# Mutations in a nanobody against a Sphingobacterium lipocalin-like protein

Target, a lipocalin-like protein from Sphingobacterium: MITQLQKQYGGTWIDRKTTRCLQITFDNDQFVTIIDWTRKYQSREHGDVYKAYIKKDTLVMPEDKDHHAPYSEITIENNKLIYRTKSTGIQKISIWDKQVFSRK

Starting nanobody, numbered sequentially: QVQLVESGGGSVQAGGSLRLSCAASGYPLSDAVVGWFRQAPGKEREGVAALSSTVDETYYADSVKGRFTVSLDNAKNTVYLQMNSLKPEDTALYYCAALVRNLDGRHPRAYLLYWGQGTQVTVSA

Computed backbone of the complex, before any changes:
Amino acid sequence: MITQLQKQYGGTWIDRKTTRCLQITFDNDQFVTIIDWTRKYQSREHGDVYKAYIKKDTLVMPEDKDHHAPYSEITIENNKLIYRTKSTGIQKISIWDKQVFSRK
Amino acid sequence: QVQLVESGGGSVQAGGSLRLSCAASGYPLSDAVVGWFRQAPGKEREGVAALSSTVDETYYADSVKGRFTVSLDNAKNTVYLQMNSLKPEDTALYYCAALVRNLDGRHPRAYLLYWGQGTQVTVSA
């Protein structure tokens, strides 16, 4: 049921080290909308907006070559939001990168 | 602005060892994906080793596994490539590279790629 996922994921998250913020809003049982901004550089109203697909308990952002955005996944682990990105930008070496967010 | 400076190259006989260093400024390498690459004359540049501290993951090319080790010193913001059991085939210009998140407020899903200028390694038979 999406209500449980809305409780887990919904709302605003911050990585305080960088001031990067994510606001996650559920559109339906298939998609969420993410507003993504770095507070030291811009307000939420000027943030980047993209969708993620809900696959079981994971939010998935496919690779977007037109915007140089690698494949990424978002999960909740120990009350932290874990943003994992599959980096392929160093000459075809595939290696993951992770960023951890707390509720704001 | 991120800057990467390699050092530690030189000439060595086959079987010898060298340690390359890549000192970074402008971004903590513990929050980047860092890699070592090499290019021999007339050949395409190839990936040698890479490290992601955020997921504790390393990569090594098959040709260097068991001989080369990548590591990071957070206090010095420096990544190393320890090269043991060197072969003439390892002769190349070695570059470090860092892939960092684009956190300046536009396209935060994008990554920025920075290269050092390279350091020469020559392995004689």

All structures and binding changes described here are computed predictions for each variant, not measurements.

## Round 1: p.Leu103Ile + p.Pro108Trp

In the binder's CDR3, Leu103 rests on target Thr18, and Pro108 on target Asp36 and Asp48. The predicted binding call for the pair is a large loss. The variant cannot be placed reliably on the target, so contacts offer no explanation.

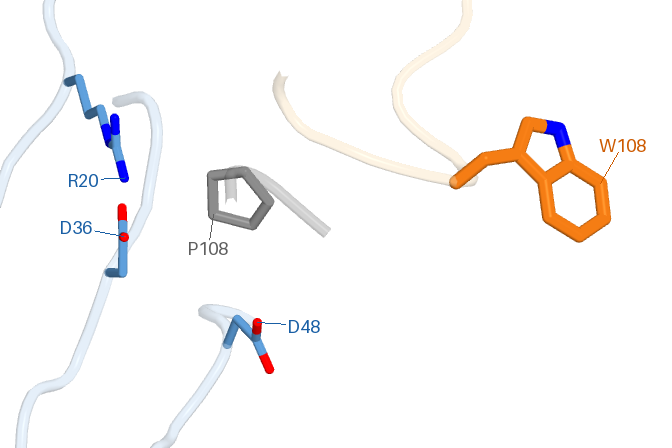
p.Pro108Trp laid onto the earlier pose near target Arg20, Asp36 and Asp48, with the old side chain gray, the new orange and the target blue. Here and below, any dashes link polar atoms that lie close in one sampled model; the text follows the consensus of the predictions, so the two can differ.

## Round 2: p.Leu103Ile + p.Pro108Phe

The same contacts with target Thr18, Asp36 and Asp48 are at stake. Versus the working design, this variant is predicted to bind far worse. The binder shifts, its new residues only graze the target, and its Asp31 loses a salt bridge to target Lys17. An aromatic ring may not fit at 108, although both rounds also share Ile103.

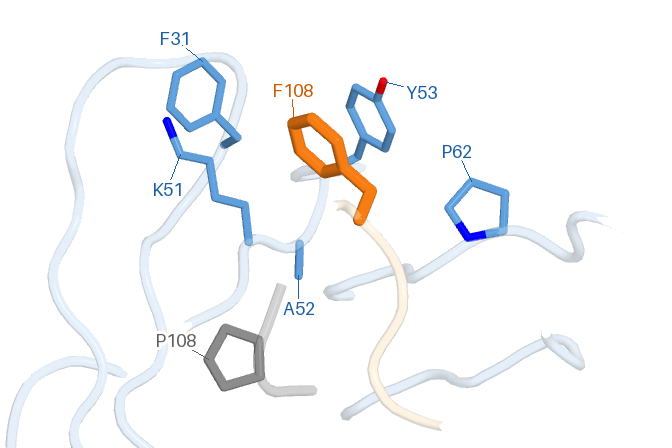
p.Pro108Phe near target Lys51 and Pro62, with the old binder laid onto the new pose.

## Round 3: p.Glu57Phe + p.Leu103Tyr + p.Asp104Trp

Binder Glu57 contacts target Ile95 and hydrogen-bonds to the Trp96 backbone; binder Leu103 meets target Thr18, and Asp104 brushes target Tyr41. Computed binding is much weaker. All three aromatics find packing partners, but binder positions 57 and 52 both lose their bonds to target Trp96. Added packing apparently cannot replace that polar anchoring.

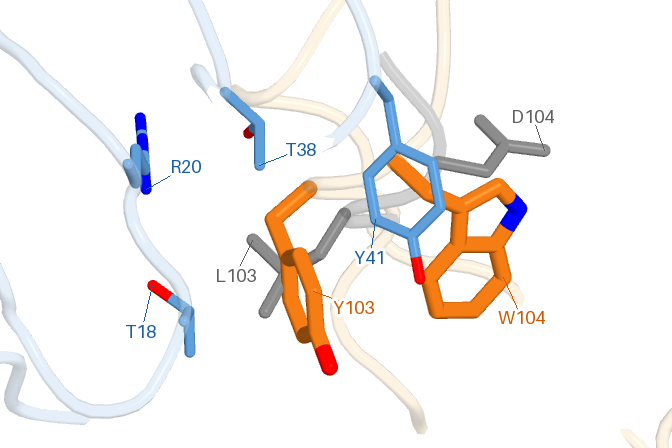
p.Leu103Tyr + p.Asp104Trp beside target Thr18, Thr38 and Tyr41.

## Round 4: p.Leu51Ile + p.Ser52Asn + p.Arg106Ser

Binder Ser52 lies against target Ile95 and bonds to the Trp96 backbone, while Leu51 and Arg106 scarcely reach the target. These mutations are predicted to be strongly detrimental to binding. Asn52 makes only glancing contacts, and binder Thr54 loses bonds to target Asp97 and Lys98. The longer amide may push CDR2 off this strand.

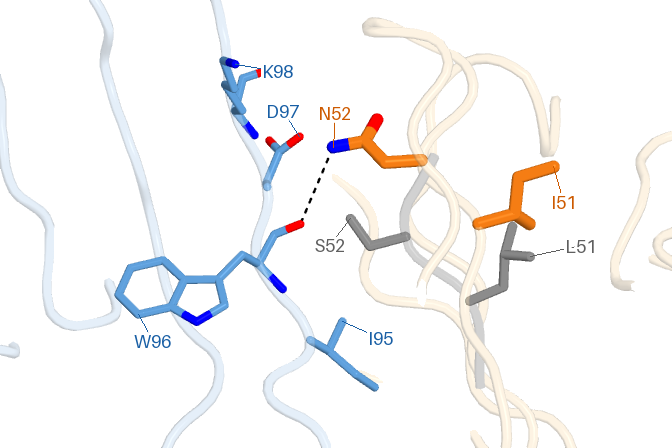
p.Leu51Ile + p.Ser52Asn along target Ile95 to Lys98.

## Round 5: p.Leu99Asn + p.Pro108Trp

Binder Leu99 touches target Ile90, and Pro108 sits against target Asp36 and Asp48. Modelled association is strongly disfavored relative to the working design. Asn99 bonds to target Ser87 and Thr88, and Trp108 to target Thr38, but framework Phe37 leaves target Gln91 and Ile93. Accommodating the indole may cost packing elsewhere.

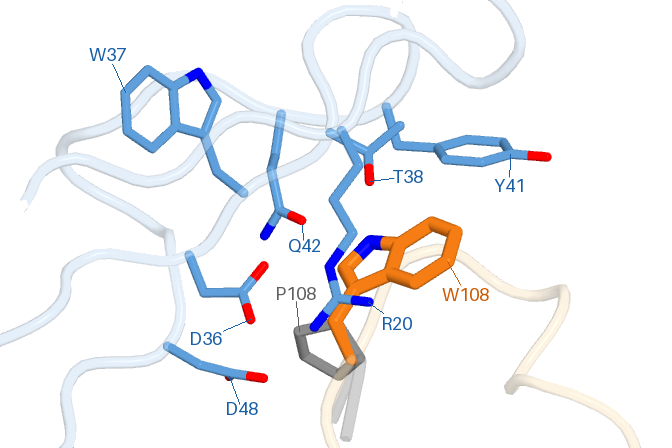
p.Pro108Trp among target Arg20, Thr38 and Asp48.

## Round 6: p.Val33Ile + p.Leu113Ile

Binder Val33 in CDR1 contacts target Ile95, and Leu113 in CDR3 contacts target Ile90. The predicted call is a gain in binding, and both mutations enter the working design. Ile33 now also reaches target Asp97, while Ile113 keeps the same partner. The extra carbon at 33 plausibly fills a small gap without disturbing nearby bonds, though neither mutation is tested alone.

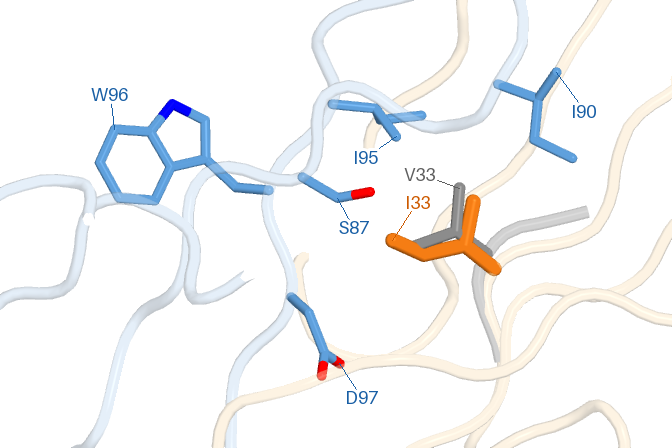
p.Val33Ile against target Ile95 and Asp97.

## Round 7: p.Leu99Gln + p.Ala110Met

Binder Leu99 now only skims target Ser87 and Gly89, as Ala110 does target His67 and His68. The variant is expected to bind worse than the working design. Gln99 bonds to the target's Thr88 backbone and Met110 meets target His68, but binder Asp31 and Thr54 lose polar contacts. The longer side chains may make their local gains by displacing these anchors.

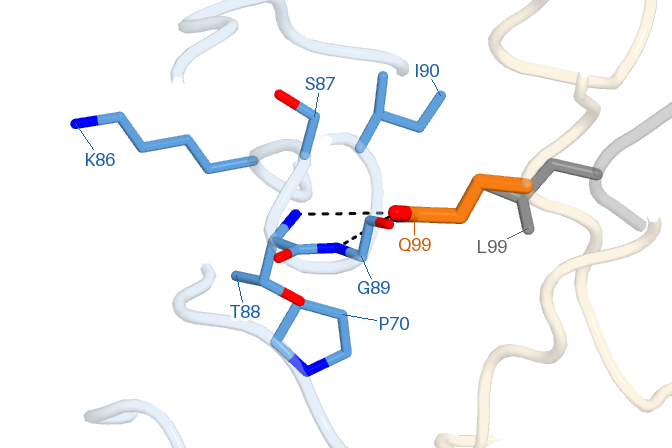
p.Leu99Gln beside target Ser87, Thr88 and Gly89.

## Round 8: p.Ile33Thr + p.Ser52Asn

Binder Ile33 covers target Ile95 and Asp97, and Ser52 holds the target's Trp96 backbone. The computed result is much weaker binding. Thr33 bonds to target Asp97 and Asn52 to the target's Lys98 backbone, while binder Thr54 loses bonds to both residues. The new polar groups seem to rearrange the existing network without strengthening it.

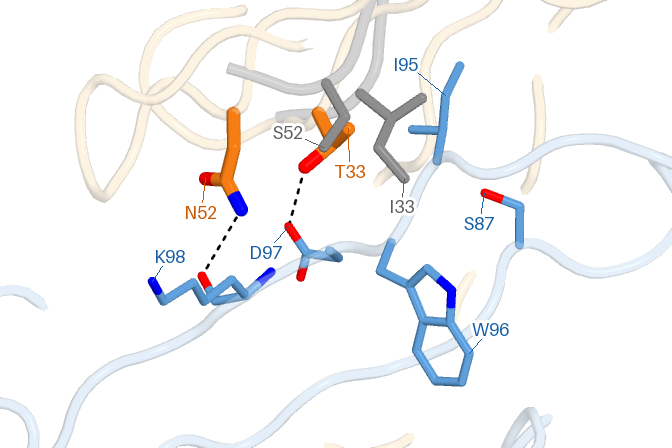
p.Ile33Thr + p.Ser52Asn facing target Ile95 to Lys98.

## Round 9: p.Ser52Thr + p.Pro108Ala

Binder Ser52 engages target Ile95 and Trp96, and Pro108 engages target Asp36 and Asp48. The pair is predicted to be detrimental to binding. Ala108 retains the proline's partners, but Thr52 moves to target Asp97, which loses its salt bridge with binder Arg101. The bond to target Trp96 also disappears, suggesting that even one added methyl crowds position 52.

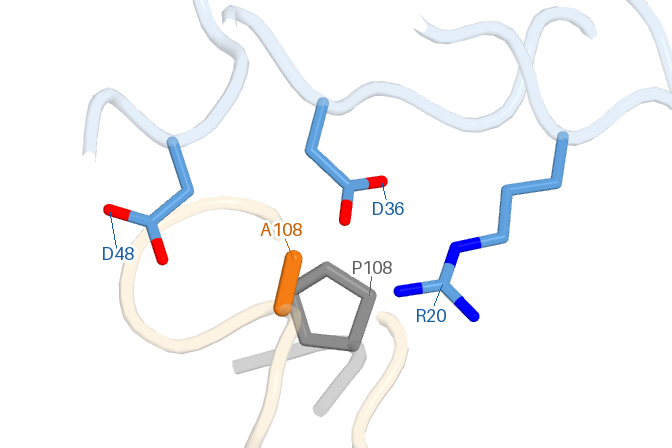
p.Pro108Ala near target Arg20, Asp36 and Asp48.

## Round 10: p.Val55Ala + p.Leu99Phe

Binder Val55 spans target Trp96 to Lys98, while Leu99 lies loosely by target Ser87 and Gly89. Predicted association is on par with the working design, which is retained. Ala55 keeps only target Trp96, whereas Phe99 covers target Ser87, Thr88 and Ile90. The changes may cancel, or each may matter little.

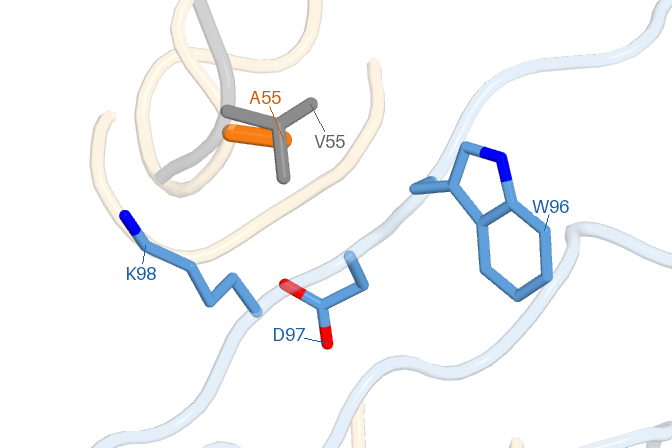
p.Val55Ala over target Trp96, Asp97 and Lys98.

## Round 11: p.Thr54Asp + p.Ile113Leu

Binder Thr54 hydrogen-bonds to target Asp97 and Lys98, and Ile113 touches target Ile90. The variant is modelled to bind far worse. Asp54 gives up those bonds and brings its negative charge close to target Asp97, while Leu113 has no stable partner. Repulsion between carboxylates is the likelier cause, since the starting design accommodates Leu113.

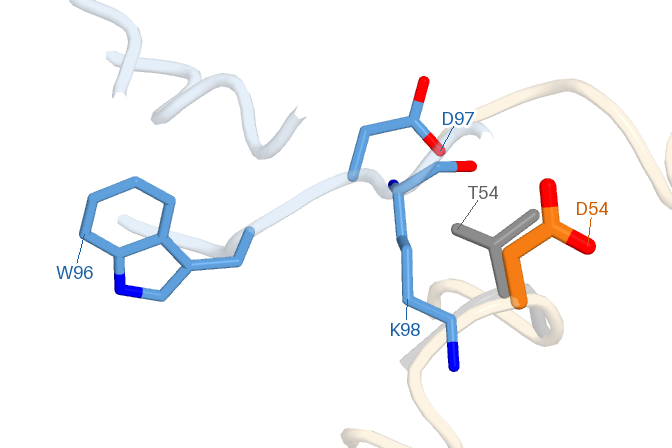
p.Thr54Asp beside target Asp97 and Lys98.

## Round 12: p.Arg101Lys + p.Gly105Asn + p.Ile113Lys

Binder Arg101 forms a salt bridge with target Asp97 and bonds to the Lys98 backbone; binder Gly105 grazes target Gln42, and Ile113 meets target Ile90. Computed binding is weaker. Lys101 keeps the salt bridge but not the backbone bond, while Asn105 and Lys113 pack against the existing partners. The loss may reflect lysine's narrower hydrogen-bonding reach at 101, or its charge beside a hydrophobic residue at 113.

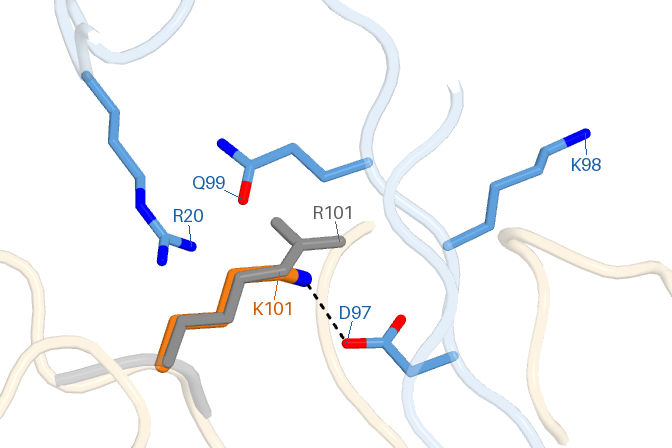
p.Arg101Lys among target Arg20, Asp97, Lys98 and Gln99.

## Round 13: p.Ser52Arg + p.Glu57Leu + p.Tyr59Leu

Binder Ser52 and Glu57 both bond to the target's Trp96 backbone, and Tyr59 leans on target Ile93. The combination is predicted to be highly detrimental to binding. Arg52 pairs with target Asp97 and both leucines contact target Ile95, but both backbone bonds vanish. A new salt bridge seems a poor substitute for close fit along the strand.

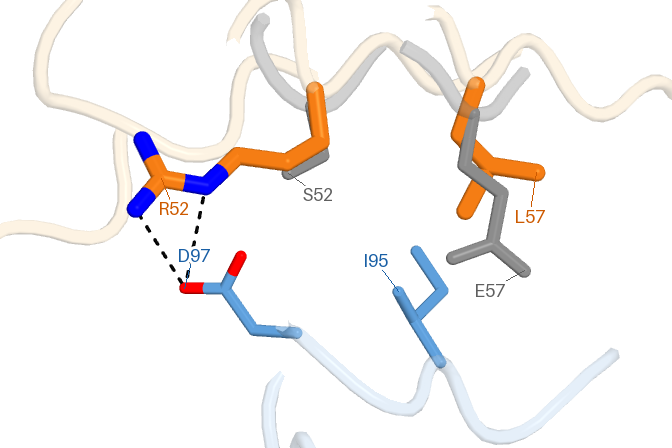
p.Ser52Arg + p.Glu57Leu near target Ile95 and Asp97, with the old binder laid onto the new pose.

## Round 14: p.Ser52Asp + p.Gly105Tyr

Binder Ser52 adjoins target Ile95 and Trp96, while Gly105 hardly meets target Gln42. Association is strongly disfavored in the prediction. No dependable binding arrangement emerges, so repulsion between the new aspartate and target Asp97 remains a conjecture.

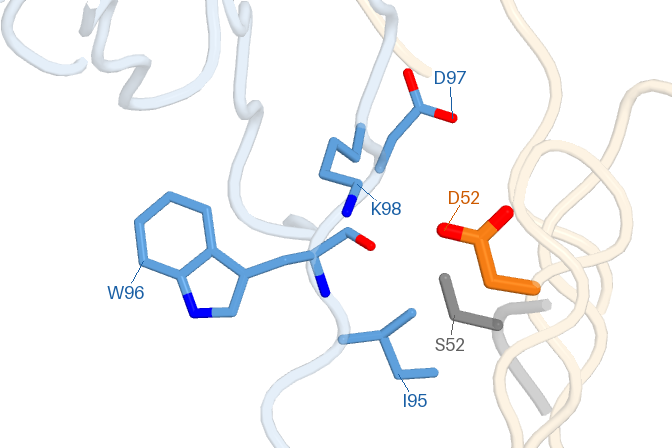
p.Ser52Asp with target Ile95 to Lys98.

## Round 15: p.Ile33Arg + p.Ile113Trp

Binder Ile33 fits against target Ile95 and Asp97, and Ile113 against target Ile90. The computed call is a large loss of binding. Arg33 forms a salt bridge with target Asp97, but the binder shifts, its Trp113 makes little contact, and its Asp31, Phe37 and Ser52 lose interactions. The replacements are probably too bulky for the original orientation.

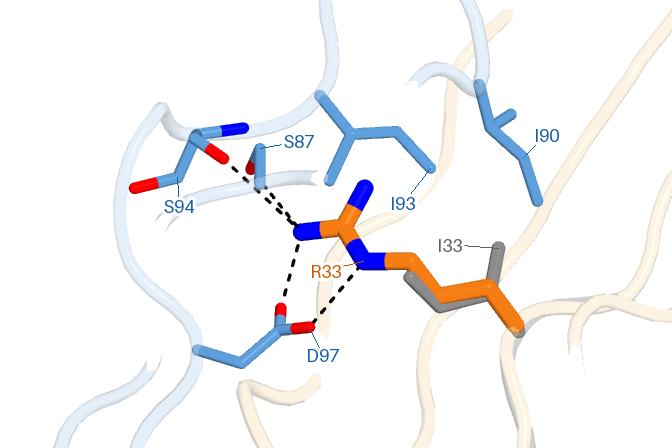
p.Ile33Arg near target Ser87, Ile93 and Asp97, with the old binder laid onto the new pose.

## Round 16: p.Leu51Tyr + p.Ser52Pro

Binder Leu51 brushes target Ile95, and Ser52 bonds to the target's Trp96 backbone. Versus the working design, predicted binding is far worse. Neither new residue holds a contact, and binder Val55 leaves target Trp96 and Asp97. Proline has no hydroxyl and restricts the backbone, so it may reshape CDR2.

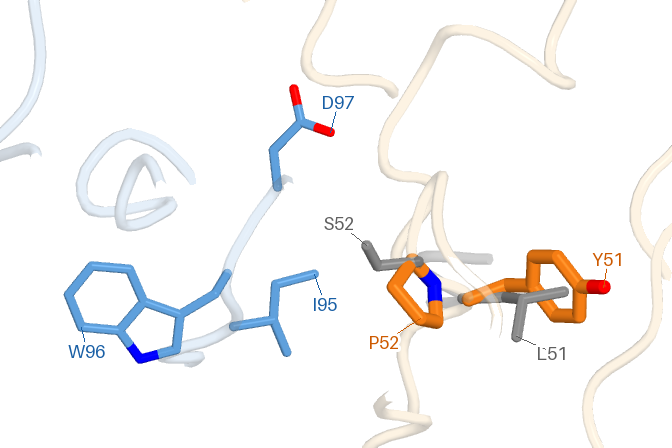
p.Leu51Tyr + p.Ser52Pro by target Ile95, Trp96 and Asp97.

## Round 17: p.His107Ser + p.Ala110Thr

Binder His107 lightly touches target Asp48 and His67, as Ala110 does target His67 and His68. Computed binding is tighter, and both mutations are carried forward. Ser107 hydrogen-bonds to target Asp48, which also gains a salt bridge with binder Arg109, and Thr110 settles against target His68. Although some neighboring contacts are lost, the smaller residue at 107 may let CDR3 seat better around the carboxylate.

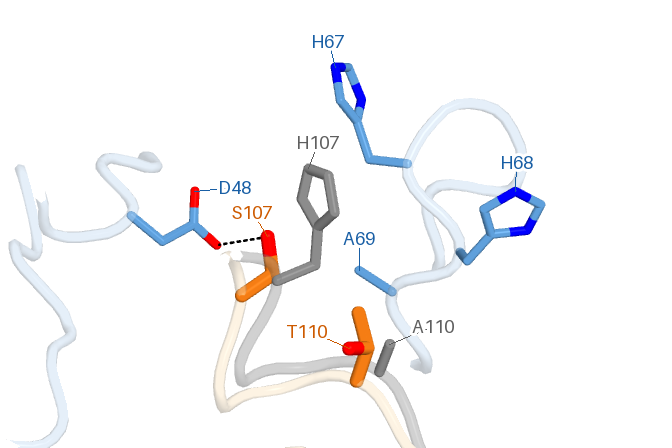
p.His107Ser + p.Ala110Thr near target Asp48, His67 and His68.

## Round 18: p.Thr54Ser + p.Leu99Ser + p.Arg106Pro

Binder Thr54 bonds to target Asp97 and Lys98, Leu99 now rests on target Gly89 and Ile90, and Arg106 skims target Gln42, Gly47 and Asp48. The set is predicted to benefit binding and joins the working design. Ser54 keeps most of the threonine's contacts, Pro106 stays peripheral, and Ser99 bonds to both backbone and side chain of target Thr88. These new bonds, or a loop stiffened by proline, could explain the gain.

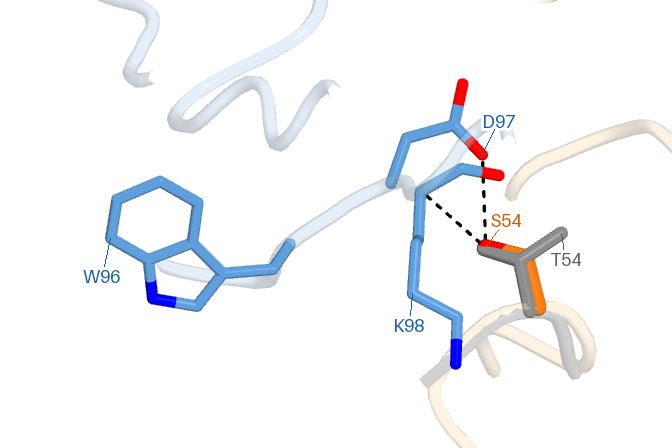
p.Thr54Ser beside target Trp96, Asp97 and Lys98.

## Round 19: p.Ser99Leu + p.Thr110Glu + p.Ile113Val

Binder Ser99 bonds twice to target Thr88, Thr110 now only grazes target His67 to Ala69, and Ile113 contacts target Gly89. Modelled association is disfavored relative to the working design. Leu99 and Val113 touch target Ile90, and Glu110 meets target His68, but the bonds to target Thr88 are gone. This supports a role for Ser99 without isolating it.

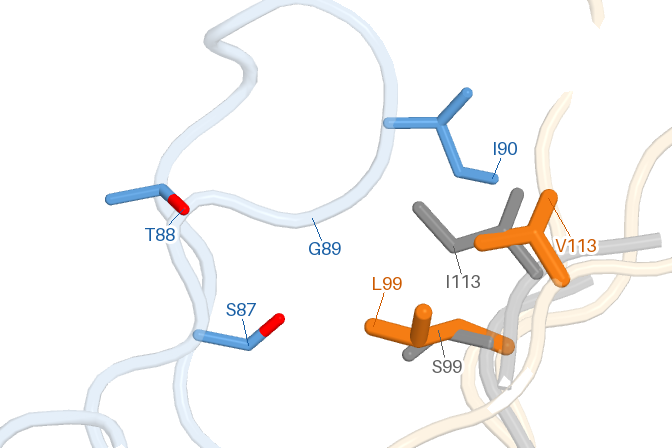
p.Ser99Leu + p.Ile113Val along target Ser87 to Ile90.

## The resulting design

The best design comes from round 18 and carries p.Val33Ile + p.Thr54Ser + p.Leu99Ser + p.Arg106Pro + p.His107Ser + p.Ala110Thr + p.Leu113Ile. It is predicted to bind far better than the start, with a confidently modelled interface.

Final sequence: QVQLVESGGGSVQAGGSLRLSCAASGYPLSDAIVGWFRQAPGKEREGVAALSSSVDETYYADSVKGRFTVSLDNAKNTVYLQMNSLKPEDTALYYCAASVRNLDGPSPRTYLIYWGQGTQVTVSA

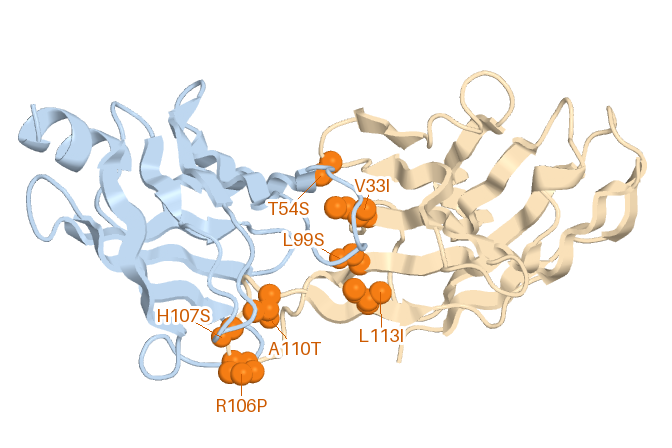
The final complex, with the target pale blue, the binder pale orange and side chains differing from the start as orange spheres.

## What the predictions favor

The predictions favor a close fit along target Ile95 to Lys98. On the binder, this means serine at 52, a small hydroxyl residue at 54, Glu57 bonding to the target backbone, and Arg101 pairing with target Asp97. Binder Ile33, Phe37 and Tyr59 supply hydrophobic cover for target Ile90, Ile93 and Ile95, while binder Asp31 pairs with target Lys17.

In CDR3, the favored designs have serines at 99 and 107, bonding to target Thr88 and Asp48 respectively. They retain compact Pro108, Arg109 for a salt bridge to target Asp48, and Tyr111 against target Pro70 and Asp97.

Because the mutations come in groups, individual contributions remain inferences. Still, the predictions argue against replacing Ser52, placing an acid at 54, putting aromatics at 108, or introducing bulky or charged residues at 33 and 113. They favor modest substitutions that add contacts while preserving the polar anchors along the target strand.